Student: The target is the HicA protein from Pseudomonadota: MNGAQRKTLERVLSDPVNGNIVWARIESMLKSAGYRVIEGAGASVTFEFAGRRMTLHRPHPGKEALRYRVLAVREFIETAGIKP

The starting nanobody, numbered sequentially along its chain, is: QVQLQESGGGLVQPGGSLRLSCSASGSTFSIVLMGWYRQALGKQRELVANITSEGYTRYIDSVKGRFTISRDNAKNMVYLQMNSLKPEDTAVYFCNALVLLKGGRPGIYAYWGQGTQVTVSS

Here is the predicted structure of the unmutated complex.
Amino acid sequence: MNGAQRKTLERVLSDPVNGNIVWARIESMLKSAGYRVIEGAGASVTFEFAGRRMTLHRPHPGKEALRYRVLAVREFIETAGIKP
Amino acid sequence: QVQLQESGGGLVQPGGSLRLSCSASGSTFSIVLMGWYRQALGKQRELVANITSEGYTRYIDSVKGRFTISRDNAKNMVYLQMNSLKPEDTAVYFCNALVLLKGGRPGIYAYWGQGTQVTVSS
């Protein structure tokens, strides 16, 4: 993971929630952190880590993640080994 | 790997204060986030507060204005100052770290301390 990808990770984890992060940067950061990215139909993308999956739709037509995608990614990262 | 040790829990009266400390040891250079979760009897574990390596903080609404998280990067310590404590703050408090691992099994992994009991009661 390079410096820009680490900065993206910290922005995802920080308040206030930044919905203006370009989604491609979040996706690139997750790949570099070892998350598996599985292409779905249309704009669908699935992230897999340690047997857990999260499915989202890539933003279209815009490029920004929007708050709800950032929150979904944050929860997925932060709940590794937590949720029953 | 990272090991976490909590301290500072105890029994306190409503309106009182406690300061929790967490020491991180081991391969601490890969820590990207440290924080506190709590688990009350019969409830699920919930986030309380966390702090990034650059110092950005996050709190759940029920503790905002009463709790302050801080970090000493040189000592790999994180602190939770808990003021104006209420009975509903009674829980086991767990230190947490998110660690970025590279190499053989890359990923962002959560590490946990053993927990420290905080009891707020008359």
């Amino acid at each position: 993971m390079n410096g820009a990808q680490r900065k993206t990770l910290e922005r995802v984890l920080s308040d206030p929630v930044n919905g203006n992060i370009v989604w491609a940067r979040i996706e690139s950061m997750l790949k570099s952190a070892g998350y598996r990215v599985i292409e779905g139909a249309g704009a669908s993308v699935t992230f897999e880590f340690a047997g857990r999956r999260m499915t989202l739709h890539r933003p279209h037509p815009g490029k920004e993640a929007l708050r709800y995608r950032v929150l979904a990614v944050r929860e997925f990262i932060e709940t590794a080994g937590i949720k029953p | 790997q990272v090991q976490l040790q909590e301290s500072g829990g105890g029994l306190v009266q409503p309106g009182g204060s406690l300061r929790l400390s967490c020491s991180a040891s081991g391969s601490t250079f890969s820590i990207v986030l440290m924080g506190w979760y709590r688990q009350a009897l019969g409830k699920q574990r919930e986030l309380v507060a966390n702090i990034t390596s650059e110092g950005y903080t996050r709190y759940i609404d029920s503790v905002k204005g009463r709790f302050t998280i801080s970090r000493d990067n040189a000592k790999n310590m994180v602190y939770l100052q808990m003021n104006s404590l209420k009975p509903e703050d009674t829980a086991v408090y767990f230190c947490n770290a998110l660690v970025l691992l590279k190499g053989g099994r890359p990923g962002i992994y959560a590490y946990w301390g053993q927990g420290t009991q905080v009891t707020v009661s008359s």

Tutor: Every structure and every effect on binding here is computed by a predictive model rather than measured.

Student: The first trial is K102L, in the binder's CDR3. The lysine hydrogen-bonds to the backbone of target M1. What does leucine do?

Tutor: It is predicted to be harmless. Leucine loses the hydrogen bond and only grazes target M1 and S32, while binder Y109 picks up target K83. The bond seems dispensable, but with no gain, the starting design remains the baseline.

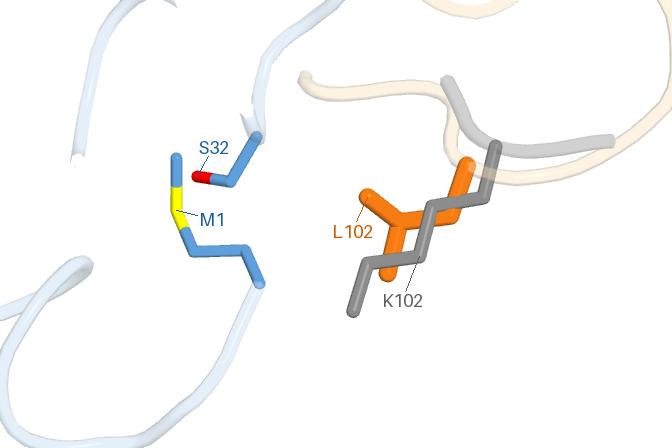
K102L beside target M1 and S32, with the old side chain gray, the new one orange and the target's residues blue. Throughout, dashed lines are the polar contacts of just the one model drawn; a bond that most other predictions lack is treated as absent in the text.

Student: Next come L33V and R58I together. In CDR1, L33 rests against target L13 and E78. In CDR2, R58 lies against target D15 and R74, close to the latter's like charge, and forms a salt bridge with E78.

Tutor: The variant is a far poorer predicted binder, with no reliable placement on the target. Shortening the leucine and removing the salt bridge could each weaken the hold on E78, but their effects can't be separated.

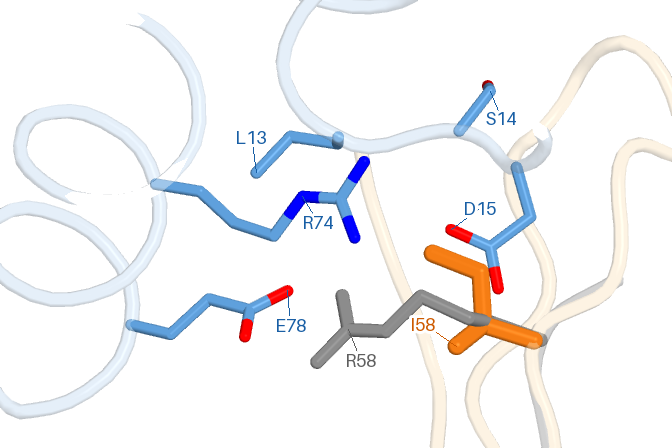
R58I, with the variant overlaid on the baseline's pose, near target L13, S14, D15, R74 and E78.

Student: What about L98T? This CDR3 leucine also leans on target E78.

Tutor: That is predicted to diminish binding sharply, and the model finds no convincing complex. Threonine is shorter, more polar and branched near the backbone, so it probably can't cover the same part of the target's helix.

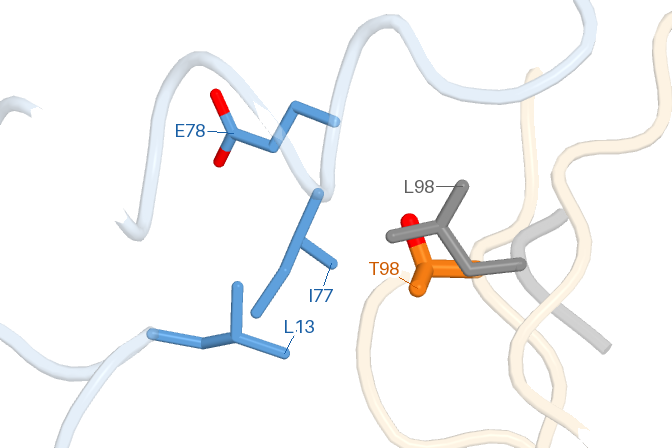
L98T with target L13, I77 and E78.

Student: And L98F with G107S? Besides L98's contact with target E78, this involves a CDR3 glycine whose backbone hydrogen-bonds to that of target A33.

Tutor: The pair ranks far lower, and its pose is uncertain. The ring may fit poorly at 98, or serine may disturb a loop shape that suits glycine. Either could be responsible.

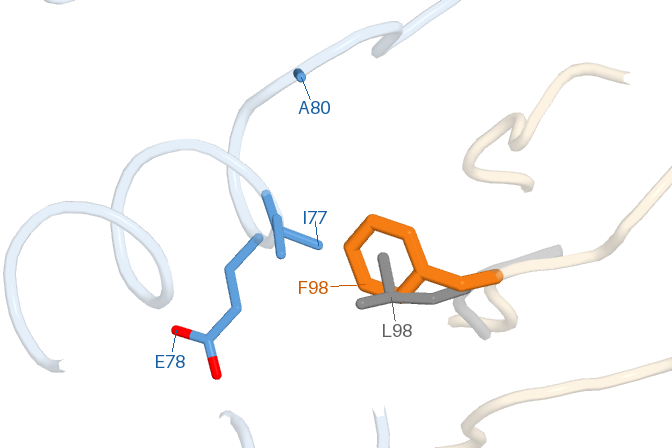
L98F with target I77, E78 and A80.

Student: The next trial combines P106L and G107W. The proline sits against target G34, next to the glycine's backbone bond with A33.

Tutor: Together they are expected to reduce affinity. There is no trustworthy pose to inspect, though two bulky side chains could plausibly crowd a loop that runs so close to the target's backbone.

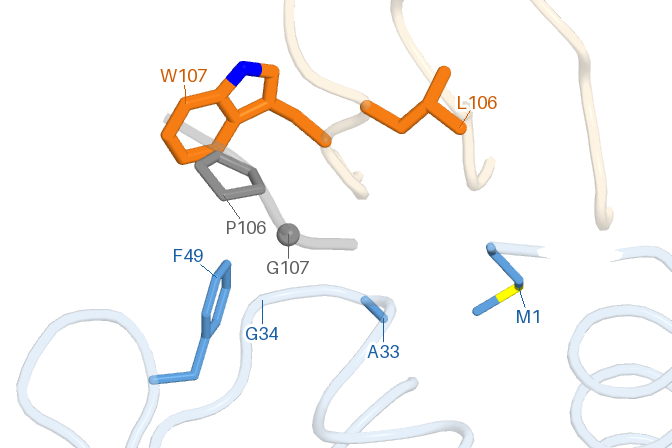
P106L and G107W, with the variant overlaid on the baseline's pose, near target M1, A33, G34 and F49.

Student: Suppose only that proline on target G34 changes, as P106Q.

Tutor: The design ranks about level with the baseline, which stays. Glutamine hydrogen-bonds to the backbone of target S32, apparently an even trade for the proline's packing.

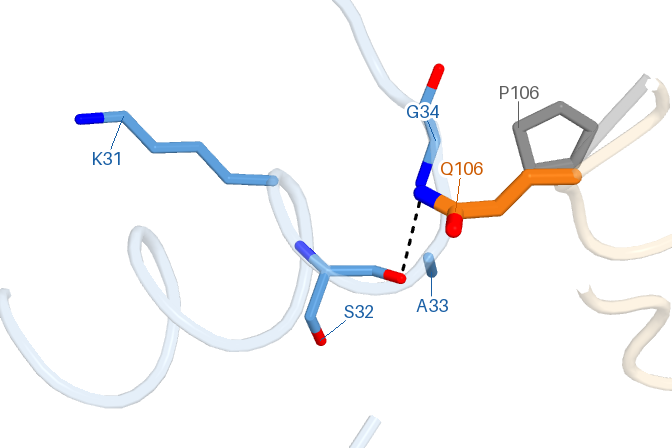
P106Q with target K31, S32, A33 and G34.

Student: How does Y56M fare? This CDR2 tyrosine lies against target S14.

Tutor: Predicted binding is essentially unchanged. Methionine just brushes target S14 and D15, which suggests the aromatic ring contributes little beside this polar loop.

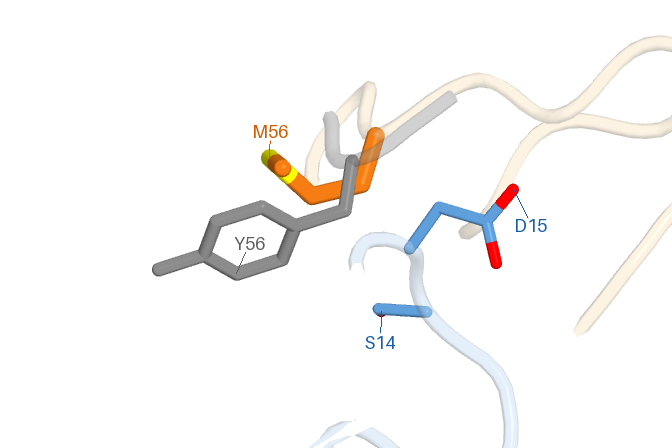
Y56M with target S14 and D15.

Student: Then Y109H, in CDR3, where the tyrosine packs against F49 on a target strand.

Tutor: That is predicted to be harmless, though no help. The smaller ring hardly reaches F49, but binder L98 now meets target I77 and binder A110 meets target A80, perhaps making up the difference.

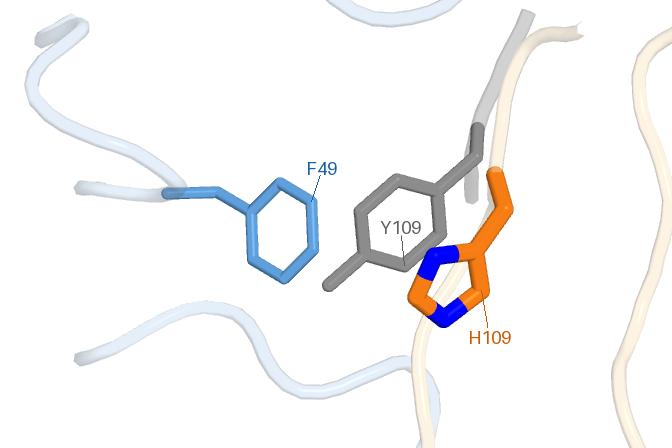
Y109H with target F49.

Student: What of L33F with P106R? The leucine touches target L13 and E78, and the proline touches G34.

Tutor: This is a poorer predicted binder, without a dependable pose. Since position 106 accepts glutamine, I suspect the larger ring at 33, but arginine could be a problem in its own right.

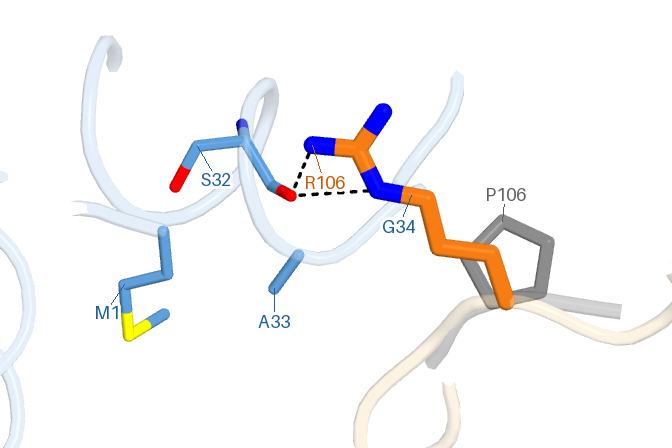
P106R with target M1, S32, A33 and G34.

Student: Now R58V and G107Q. The arginine contacts target D15 and R74 and pairs with E78, and the glycine has its backbone bond to A33.

Tutor: They are predicted to be very harmful, and the model can't settle on a binding arrangement. Valine can't form the salt bridge, and glutamine may strain the loop, but neither substitution is tested alone.

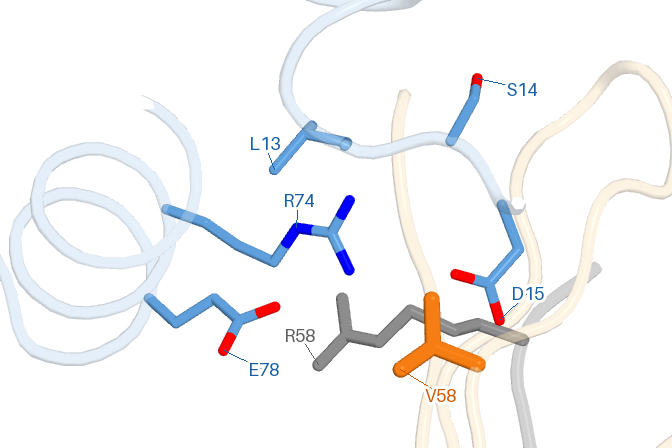
R58V with target L13, S14, D15, R74 and E78.

Student: What if P106G removes the ring that rests on target G34?

Tutor: It ranks neither higher nor lower to speak of. Glycine only skims target A33, G34 and F49. With glutamine tolerated too, the proline's rigidity and packing both look optional. The baseline is still the starting design.

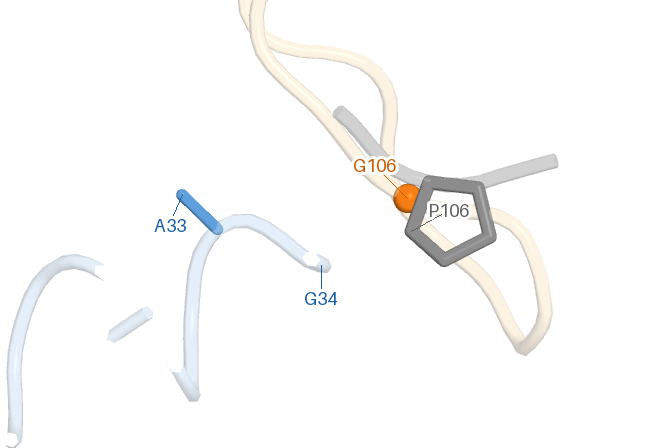
P106G with target A33 and G34.

Student: Next is S30D in CDR1. The serine has no consistent contact with the target.

Tutor: This is predicted to boost binding, and it becomes the baseline. Aspartate forms a salt bridge with R6 on a target helix. Binder L33 loses its contact with target L13, but the new charge pair, from a previously idle position, probably outweighs that.

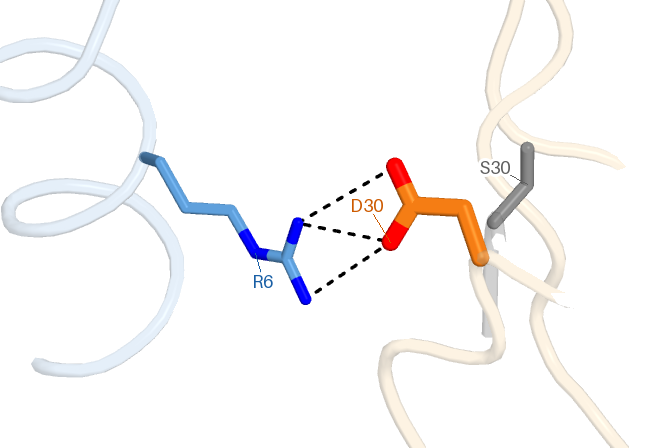
S30D with target R6.

Student: On that baseline, what do V32I and Y56S do? The CDR1 valine packs against target R6 and L9, and the tyrosine against S14.

Tutor: They make a far better predicted binder, so both are carried forward with D30. I32 packs against target L9, though not R6, and S56 both touches and hydrogen-bonds to target S14. Binder T52 gains packing against target E10, while binder S53 loses its hydrogen bond to it. Isoleucine's extra carbon may fit the nonpolar L9 better, and a small hydroxyl side chain may suit the polar loop, but the credit can't be divided.

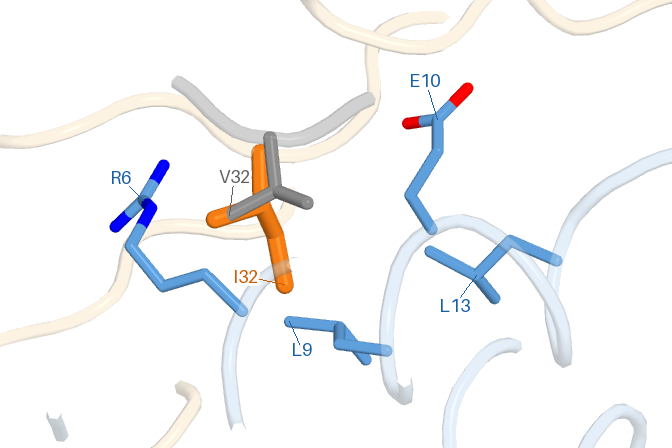
V32I with target R6, L9, E10 and L13.

Student: How about E54K? This CDR2 glutamate sits against target E10, another acid.

Tutor: It is expected to reduce affinity, so E54 stays. Lysine still packs against E10, but no salt bridge appears. Charge alone would argue for the swap, and the contacts don't explain the loss.

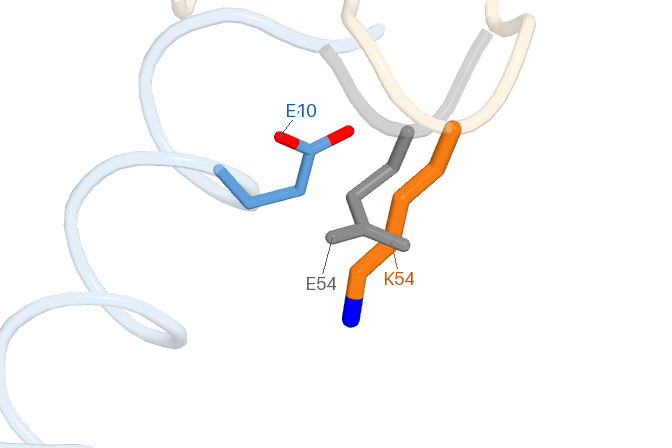
E54K with target E10.

Student: Then I32W with L98H. In the baseline, I32 touches target L9, and L98 touches I77 and E78.

Tutor: The variant ranks much lower and has no credible pose. Tryptophan may be too large beside L9, and histidine may be a poor match for leucine's nonpolar shape. Either or both could matter.

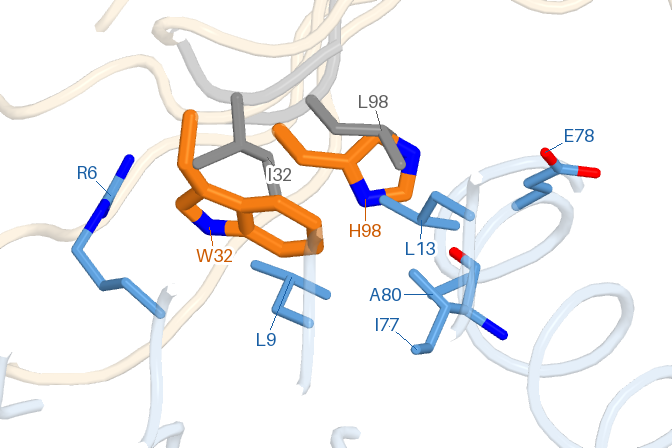
I32W and L98H with target R6, L9, L13, I77, E78 and A80.

Student: What happens with L98R and Y109I? The leucine lies on target I77 and E78, and the tyrosine on F49.

Tutor: The pair is predicted to diminish binding greatly. Yet R98 keeps that packing and hydrogen-bonds to the backbone of target I77, E78 and A80, while I109 scarcely meets F49. Binder L33 shifts from target E78 to L13, binder S53 regains its bond to target E10, and binder P106 packs against target G34. The added bonds may not repay the cost of partly burying a charge, or the weaker F49 contact may hurt, although histidine at 109 loosens that harmlessly.

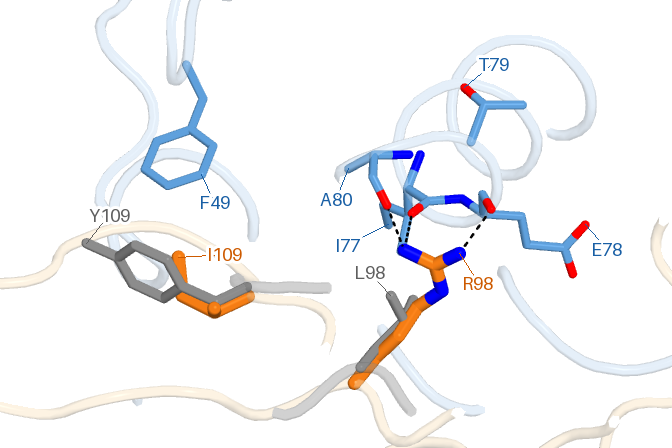
L98R and Y109I with target F49, I77, E78, T79 and A80.

Student: And G107Y? In this baseline, the glycine makes only glancing contact with target A33 and F49.

Tutor: That is predicted to be very harmful, even though tyrosine packs against target G34 and F49 and binder P106 reaches target M1. The contacts don't account for it. Every variant replacing this glycine ranks lower, so the loop may need its small size or backbone freedom.

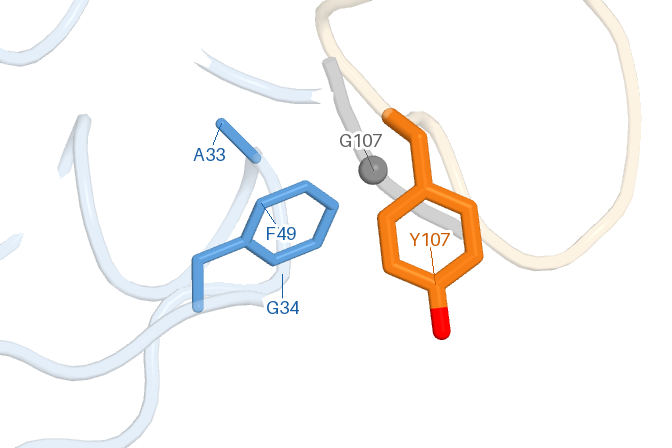
G107Y with target A33, G34 and F49.

Student: Which design comes out best overall?

Tutor: The one carrying S30D, V32I and Y56S. It ranks far higher than the start, and its modelled interface is moderately confident. Its sequence is: QVQLQESGGGLVQPGGSLRLSCSASGSTFDIILMGWYRQALGKQRELVANITSEGSTRYIDSVKGRFTISRDNAKNMVYLQMNSLKPEDTAVYFCNALVLLKGGRPGIYAYWGQGTQVTVSS

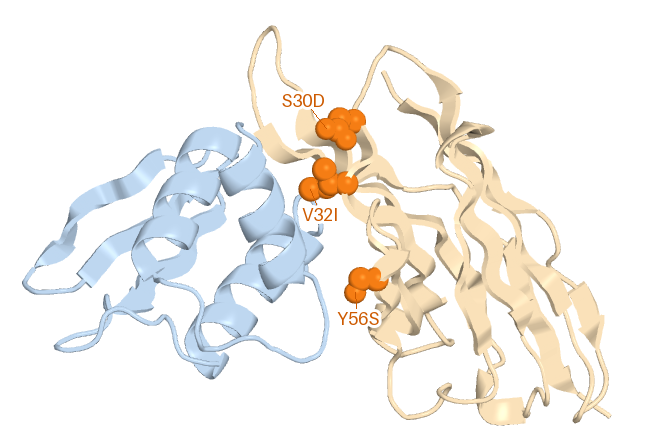
The whole final complex, with the target pale blue, the binder pale orange and the side chains that differ from the start as orange spheres.

Student: So what does this target want from a binder?

Tutor: Along the target's R6, L9 and E10 helix and the loop after it, the predictions favor an acid at binder position 30 to pair with R6, and the combination of isoleucine at 32 against L9 with serine at 56 bonding to S14. Binder T52 hydrogen-bonds to target E10, and beside it glutamate at 54 is preferred to lysine.

Target E78 is a hub, packed by binder L33 and L98, hydrogen-bonded by N50 and salt-bridged by R58, which also pairs with target D15. The predictions favor keeping leucine at 98, where every variant fares badly. Keeping L33 and R58 also looks prudent, though they change only in paired substitutions. Further nonpolar contact comes from binder L100 on target M1, I108 on A33 and I77, Y109 on F49, and framework W112 on I82.

Binder positions 102, 106 and 109 allow some variation in the starting design. The things to avoid are a side chain at 107, a polar or charged replacement at 98, and the assumption that extra contacts or opposite charges must improve predicted binding.